# Covering a mixed helix-and-loop patch on a response regulator

The target is a response regulator from *Dyadobacter psychrotolerans*, possibly only one domain of it. Response regulators are the receiving half of bacterial two-component signaling.

The site poses an awkward chemical problem. Its helices offer leucines and isoleucines that want greasy cover, but serines, threonines, a glutamine and charged side chains sit among them. A binder must bury the oily parts without stranding the polar ones. The binder here is a nanobody, numbered sequentially along its chain. Nothing in what follows was measured at the bench: the structures and the effects on binding alike are computed.

Target sequence: MNDTICILLAEDDEDDVFLFDHALRDSGLTYMLTVVTDGSEVISELSSDIPPDLLFLDINMPRLNGIECFTLVKSTSGLPKIPVIFLSTNTSLKVVKQVEDLGAQGFIMKPNSIDALNHILASVLEIDWTKRKKQDFLFYGRT

Starting nanobody: EVQLVESGGGLVQAGGSLRLSCVASGITLSDEALAWYRQPPGNERDWVATILKEYILYADSVKGRFTVSRDNAKNTLYLQMNSLEPEDTATYYCWDVLSNIWGQGTLVTVSS

Predicted structure:
Amino acid sequence: MNDTICILLAEDDEDDVFLFDHALRDSGLTYMLTVVTDGSEVISELSSDIPPDLLFLDINMPRLNGIECFTLVKSTSGLPKIPVIFLSTNTSLKVVKQVEDLGAQGFIMKPNSIDALNHILASVLEIDWTKRKKQDFLFYGRT
Amino acid sequence: EVQLVESGGGLVQAGGSLRLSCVASGITLSDEALAWYRQPPGNERDWVATILKEYILYADSVKGRFTVSRDNAKNTLYLQMNSLEPEDTATYYCWDVLSNIWGQGTLVTVSS
């Protein structure tokens, strides 16, 4: 029985990639992580013969930002419809609502503290997004 | 306000070509994700192609036969359809993804 979850992370900040990978190793999941640093590479990964099960998508990336990338993904029916969770450090409620209306499944507000980020990621990774259903949209530190 | 108006549909014989236009107002095409969809008679809308910046994606069923382009001076998106087949018969729609605005559609009929 193959229970491996294939996770795609689109993130250009190496420190944030390191933290995400650390949270995955601590999660108890059986997983494969693919990391891309450019929104254009997301399309390539979604079009592959073995597409990911779940996409974590940072907003602030060069060339094709996360919102542009998601808009392109949503414009097609030829790509697999997988859950997309956004990440951002600079978030207005307008942006949060915009991506929710486009059909994203979650939004992580990155806190300033490593411990807070690890806590948020642990909570998010306990959710089985591939089976979806009832979950909060916005994830942030306790404040 | 965003408005999209398609034109250029008509009756064409199999193997023929047709060019559709989508004229936009209220947006600048170079900054928008725009898609062509089609709805065959009695069926759901099917994705045809999407353009955003320099990125263009095509459905496998039209790849190599259809070409998307735009003219930013005329704020117009084009769909060049070559080697048309009867299964390409549909109403073709232009869609602005972010605003969720659709055009009225233009009918393409491909006869054998």
């Amino acid at each position: 029985m193959n229970d491996t979850i294939c996770i795609l992370l689109a993130e250009d900040d190496e420190d944030d990639v390191f933290l995400f990978d650390h949270a995955l190793r601590d999660s108890g999941l059986t997983y494969m992580l693919t990391v891309v640093t450019d929104g254009s590479e997301v399309i390539s990964e979604l079009s592959s013969d073995i597409p990911p099960d779940l996409l974590f998508l940072d907003i602030n990336m060069p060339r094709l930002n996360g919102i542009e990338c998601f808009t392109l993904v949503k414009s097609t029916s030829g790509l697999p419809k997988i859950p997309v969770i956004f990440l951002s450090t600079n978030t207005s409620l307008k942006v949060v609502k915009q991506v929710e209306d486009l059909g994203a499944q979650g939004f992580i507000m990155k806190p300033n503290s490593i411990d807070a980020l690890n806590h948020i990621l642990a909570s998010v990774l306990e959710i089985d997004w591939t089976k979806r259903k009832k979950q909060d949209f916005l994830f942030y530190g306790r404040t | 306000e965003v408005q999209l108006v398609e034109s250029g549909g008509g009756l064409v014989q199999a193997g023929g070509s047709l060019r559709l236009s989508c004229v936009a107002s209220g947006i600048t095409l170079s900054d928008e994700a725009l898609a062509w969809y089609r709805q065959p008679p009695g069926n759901e809308r099917d994705w045809v192609a999407t353009i955003l910046k320099e990125y263009i994606l095509y459905a496998d069923s039209v790849k190599g036969r259809f070409t998307v382009s735009r003219d930013n001076a005329k704020n117009t998106l084009y769909l060049q359809m070559n080697s048309l087949e009867p299964e390409d018969t549909a109403t073709y729609y232009c869609w602005d993804v972010l605003s969720n605005i659709w055009g009225q559609g233009t009918l393409v009929t491909v006869s054998s």

In the starting model, CDR2 does much of the work. The nanobody's Leu52, Tyr55 and Leu57 cover the target's Ser40, Leu64, Glu68 and Leu72, while Lys53 forms a salt bridge with Glu68. Thr50 hydrogen-bonds to Ser75. From CDR3, Trp95, Val97 and Leu98 reach Thr71, Ser75, Gln98 and Leu102.

## CDR2 and the CDR3 tip over the helices

The first mutant carried Y55N. Tyr55, in CDR2, had packed against the target's Ser40 and Leu64. The swap is predicted to diminish binding greatly, and the starting design stayed the running best. The model gave no trustworthy placement for Asn55, so its contacts are unknown; the likely cost is the aromatic ring, which a small polar side chain cannot replace.

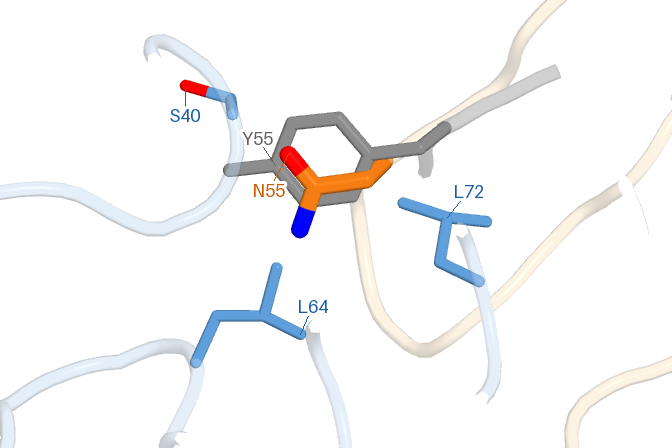
Close-up of Y55N with the target's Ser40, Leu64 and Leu72; the old side chain is gray, the new one orange and the target's residues blue. Dashes in these pictures mark polar contacts in a single prediction; the text counts only contacts that most of the models share.

The next mutant combined T50N + L57M + V97I + L98Y. Thr50 had packed on Leu72 and Ser75 and hydrogen-bonded to Ser75, Leu57 had covered Leu72, Val97 had touched Thr71 and Ser75, and Leu98 had sat against Gln98 and Leu102. Predicted binding is far weaker, so none of the four was kept. No reliable pose emerged, and the blame cannot be divided among them.

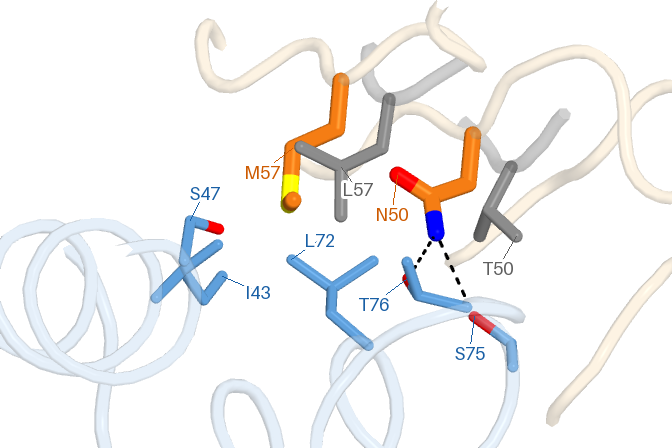
Close-up of T50N + L57M with the target's Ile43, Ser47, Leu72, Ser75 and Thr76.

L98F was then tried alone, at the CDR3 residue that covers the target's Gln98 and Leu102. It is strongly disfavored by the calculation, and Leu98 was retained. The new ring could not be placed with confidence. Since phenylalanine is also greasy, its greater bulk is the likelier problem.

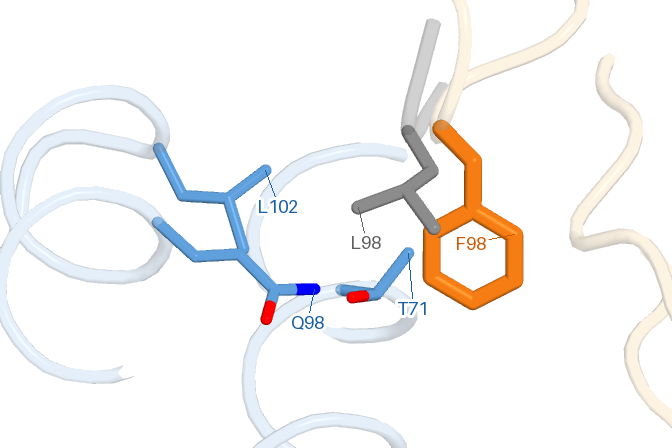
Close-up of L98F with the target's Thr71, Gln98 and Leu102.

L52I altered the CDR2 leucine that packs on the target's Leu64, Glu68 and Leu72. This swap is expected to hurt binding badly, and it was dropped. Its pose was uncertain. Leucine and isoleucine match in size and greasiness, so the different branching may be what matters.

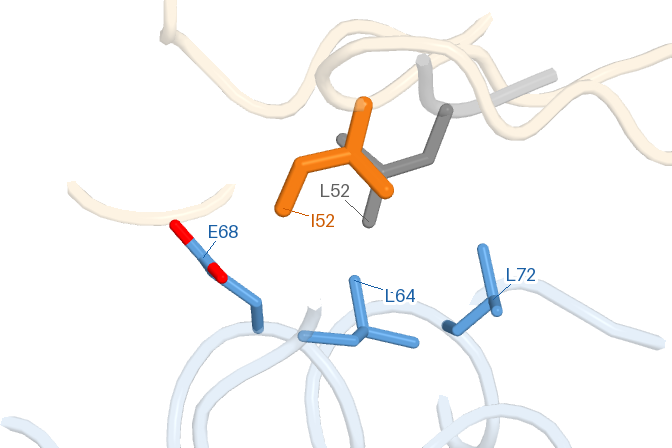
Close-up of L52I with the target's Leu64, Glu68 and Leu72.

## The loop edges and Trp95

N100D changed a CDR3 residue with no steady contact with the target. The mutant is predicted to bind more tightly, and it became the running best. Asp100 makes no steady contact either, and the framework's Trp47 even lost its hydrogen bond to the Ser75 backbone and its packing on Ser77. The contacts do not explain the gain.

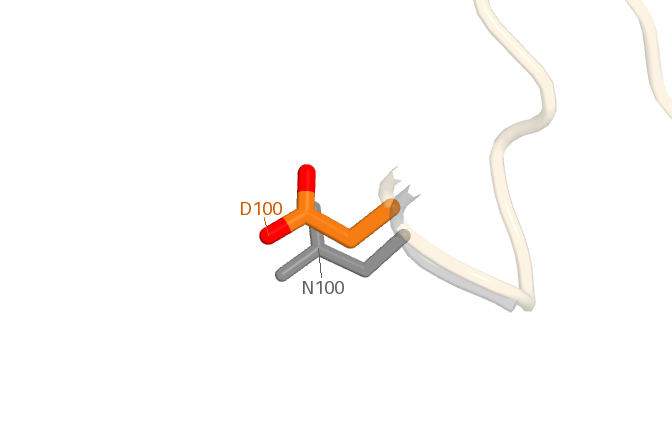
Close-up of N100D, with no target residue close enough to be drawn.

W95E replaced the CDR3 tryptophan that packs on the target's Ser75. Predicted binding is much weaker, and Trp95 stayed. The glutamate had no dependable pose; losing the broad aromatic surface is a plausible cause.

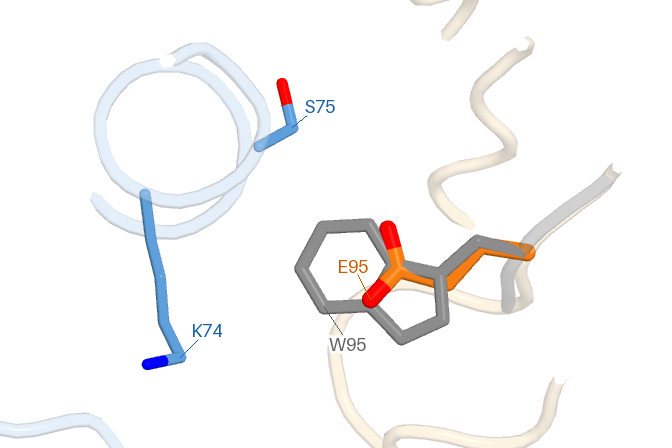
Close-up of W95E, laid onto the earlier design's pose, with the target's Lys74 and Ser75.

E32R reversed a charge in CDR1, at a residue without steady target contact. The calculation favors the swap, which joined N100D in the running best. Arg32 still touches nothing steadily. Elsewhere, Leu52 gained packing on Leu64, Leu57 on Leu72 and Leu98 on Gln98, while Lys53 lost its packing on Glu68. How a residue off the interface would cause these shifts is unclear.

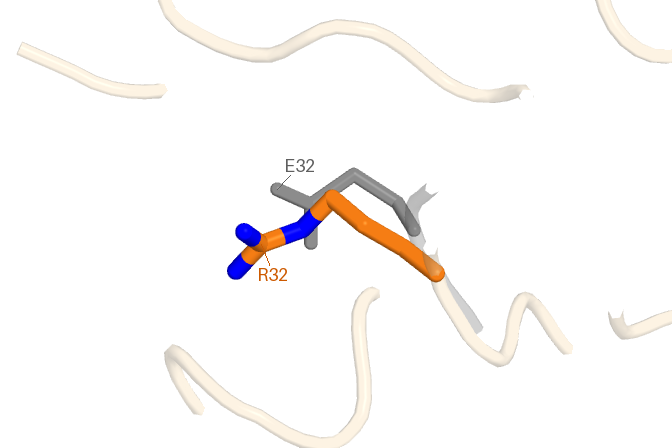
Close-up of E32R, with no target residue close enough to be drawn.

## Leu52, Trp95 and Leu57 at the helix face

L52F returned to the CDR2 leucine resting on the target's Leu64, Glu68 and Leu72. The mutant is predicted to bind far more weakly, and the running best was unchanged. Phe52 kept Glu68 and Leu72 but not Leu64. Tyr55 gained Leu72, yet Ala33 lost Thr71, Lys53 its hydrogen bond to the Arg63 backbone, and Leu98 its packing on Gln98. The larger ring probably disturbs its surroundings.

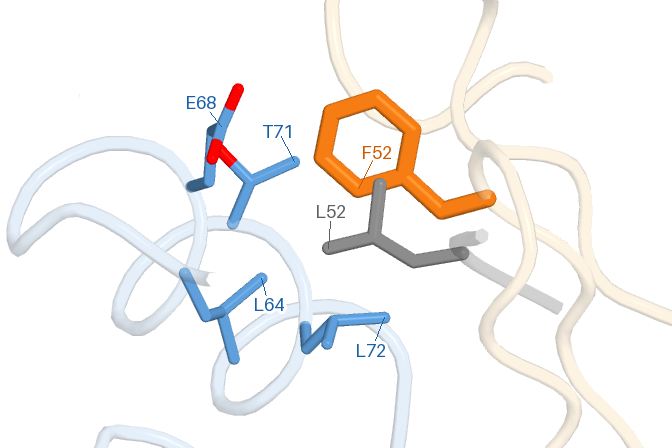
Close-up of L52F with the target's Leu64, Glu68, Thr71 and Leu72.

W95Q tested a neutral side chain where the tryptophan now packed on both Lys74 and Ser75 of the target. The swap is expected to hurt binding severely, and was not kept. Gln95 lacked a credible pose. Because glutamine carries no charge, charge alone cannot explain the losses at this position; missing aromatic surface fits both swaps.

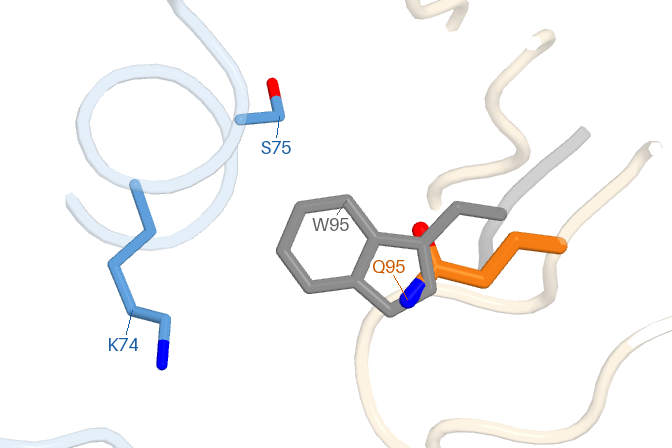
Close-up of W95Q with the target's Lys74 and Ser75.

L57Y altered the CDR2 leucine covering the target's Ile43 and Leu72. Predicted binding is weaker, a plain loss rather than a collapse, and Leu57 remained. Tyr57 held both contacts. Trp47 regained its hydrogen bond to the Ser75 backbone and its packing on Ser77, and Thr50 gained a hydrogen bond to that backbone, but Thr50 lost its packing on Ser75 and Leu98 its packing on Thr71. Perhaps a bulkier, more polar side chain suits this greasy spot less well.

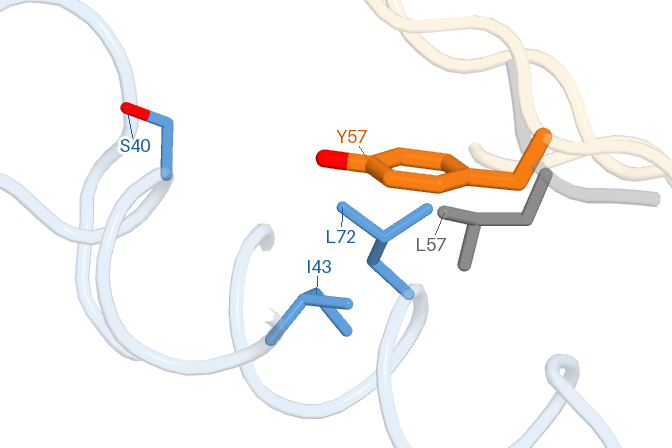
Close-up of L57Y with the target's Ser40, Ile43 and Leu72.

## Around the rim, and Thr50

The next mutant joined D31N + L34I + I56K + S99G. In CDR1, Asp31 had only grazed the target's Glu68; the other three had no steady contact. Together the swaps are predicted to boost binding, and all four entered the running best. The listed contacts did not change. Removing a negative charge near Glu68 may have helped, but the group's gain cannot be assigned to any one swap.

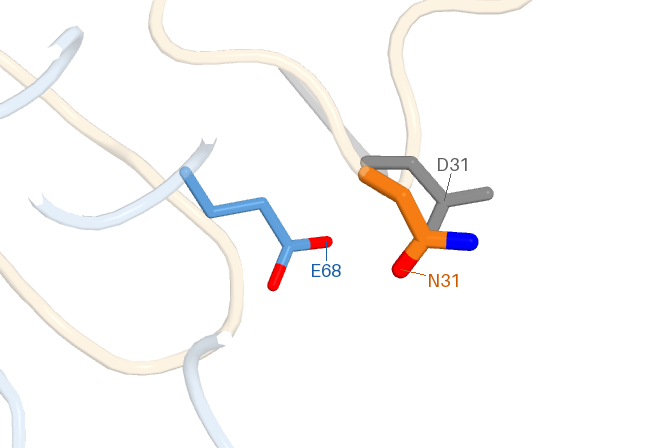
Close-up of D31N with the target's Glu68.

T50I changed the CDR2 threonine that packs on the target's Ser75 and hydrogen-bonds to it. The calculation disfavors the swap heavily, and Thr50 was retained. No confident placement was found for Ile50. Isoleucine has no hydroxyl, so the lost hydrogen bond is a reasonable explanation.

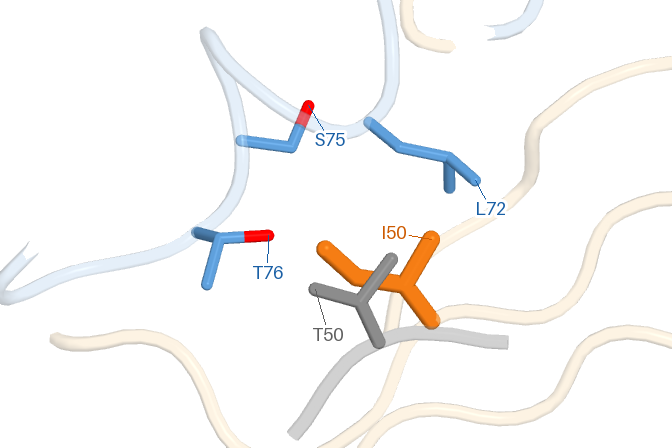
Close-up of T50I with the target's Leu72, Ser75 and Thr76.

L29I + Y55F + K56I + G99L came as a set. Only Tyr55 had steady contacts, with the target's Ser40 and Leu64. The mutant is predicted to bind more weakly, though not drastically so, and the set was discarded. Phe55 kept both contacts, and Lys53 even gained packing on Glu68, so the contacts do not account for the loss. Nor do they show which swap caused it.

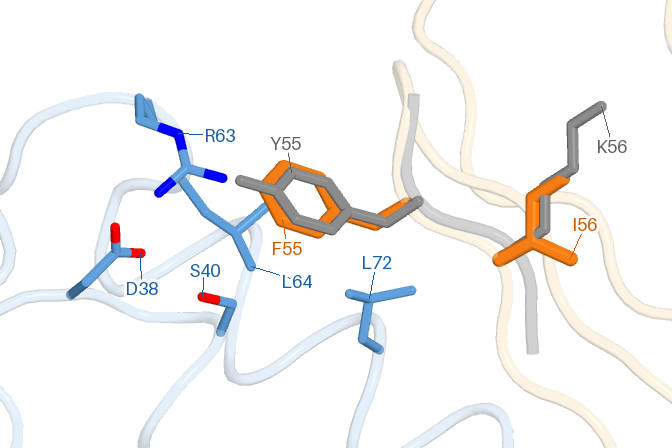
Close-up of Y55F + K56I with the target's Asp38, Ser40, Arg63, Leu64 and Leu72.

## CDR2 and CDR3 changed in combination

N31T + L52Y + Y55W + L57V reworked much of the helix-facing surface. Asn31 had lightly touched the target's Glu68, Leu52 had covered Leu64, Glu68 and Leu72, Tyr55 had packed on Ser40 and Leu64, and Leu57 on Leu72. Predicted binding is far weaker, and the running best stood. With no reliable pose, the damage cannot be traced to one swap; altered side-chain sizes at several contact points may contribute.

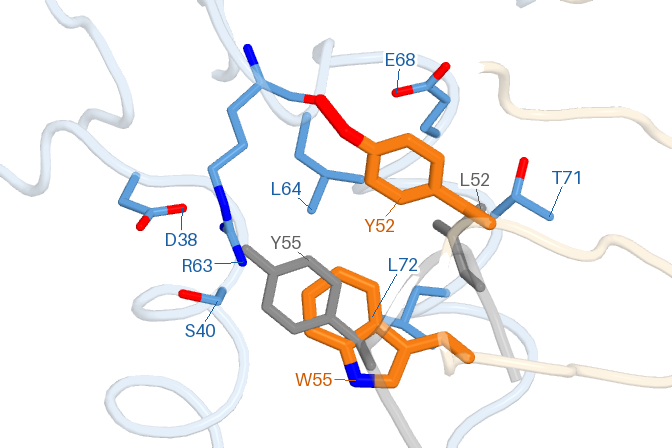
Close-up of L52Y + Y55W with the target's Asp38, Ser40, Arg63, Leu64, Glu68, Thr71 and Leu72.

L52T + K53T + Y55F + W95E touched four contact residues. Leu52 and Tyr55 had their usual packing, Lys53 bridged to Glu68 and hydrogen-bonded to the Arg63 backbone, and Trp95 packed on Lys74 and Ser75. The combination is expected to hurt binding greatly, and it was rejected. The new side chains had no trustworthy positions. W95E had already been costly alone, but the other shares remain unknown.

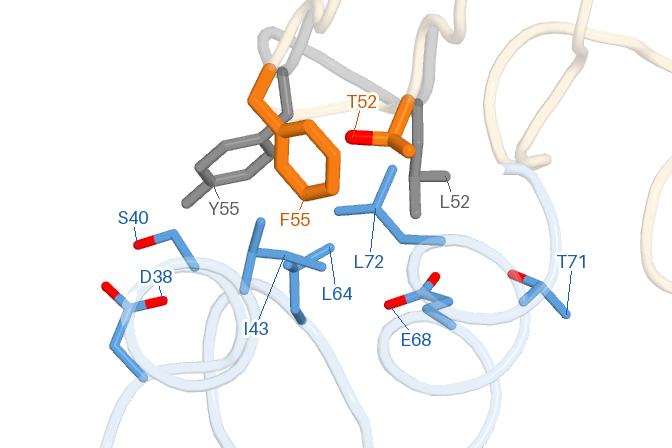
Close-up of L52T + Y55F, laid onto the earlier design's pose, with the target's Asp38, Ser40, Ile43, Leu64, Glu68, Thr71 and Leu72.

T50L + L57Y + V97I + L98I spanned both loops. Thr50 had bonded to and packed on Ser75, Leu57 had covered Leu72, Val97 had touched Thr71, Lys74 and Ser75, and Leu98 had met Thr71, Gln98 and Leu102. The mutant is predicted to bind much more weakly, so the running best was kept. Its pose was unresolved. Losing the Thr50 hydroxyl may matter, but this set cannot isolate it.

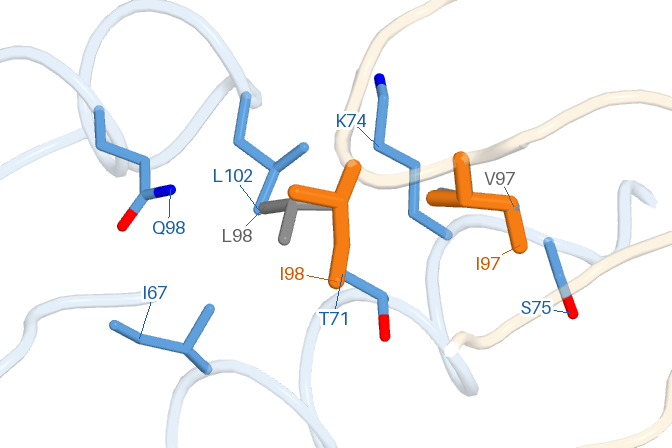
Close-up of V97I + L98I, laid onto the earlier design's pose, with the target's Ile67, Thr71, Lys74, Ser75, Gln98 and Leu102.

## The best design and what this target wants

The overall best design carries D31N + E32R + L34I + I56K + S99G + N100D, and is predicted to bind far more tightly than the start.

Best nanobody: EVQLVESGGGLVQAGGSLRLSCVASGITLSNRAIAWYRQPPGNERDWVATILKEYKLYADSVKGRFTVSRDNAKNTLYLQMNSLEPEDTATYYCWDVLGDIWGQGTLVTVSS

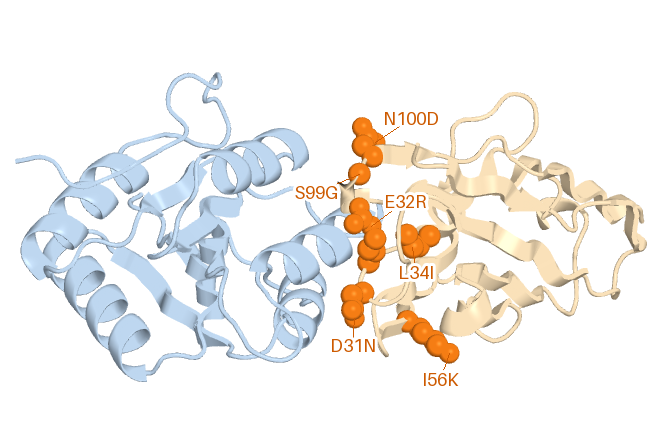
The whole final complex, with the target pale blue, the binder pale orange and the side chains that differ from the start shown as orange spheres.

The predictions favor leaving the central contacts alone. Leu52 should stay leucine: both isoleucine and phenylalanine were costly alone. Leu98 also looks size-sensitive, with phenylalanine clearly disfavored. Position 95 wants tryptophan's aromatic surface over Lys74 and Ser75, not a polar chain, charged or neutral. Position 50 favors threonine, small and able to hydrogen-bond to Ser75; isoleucine is a poor substitute.

Position 55 needs more than asparagine offers. Tyrosine is the safe choice, since phenylalanine and tryptophan were tried only in losing groups. Leucine is preferred at position 57, where tyrosine was a milder mistake by the model's reckoning. Lys53, which pairs with Glu68, and Val97 are worth keeping, though their replacements were never tested alone.

The predicted gains all came from residues with little or no steady contact. Arg32 and Asp100 each helped alone; Asn31, Ile34, Lys56 and Gly99 helped as a group. For this target, the predictions favor keeping the well-packed core and exploring its rim, while accepting that the contacts do not fully explain why the rim matters.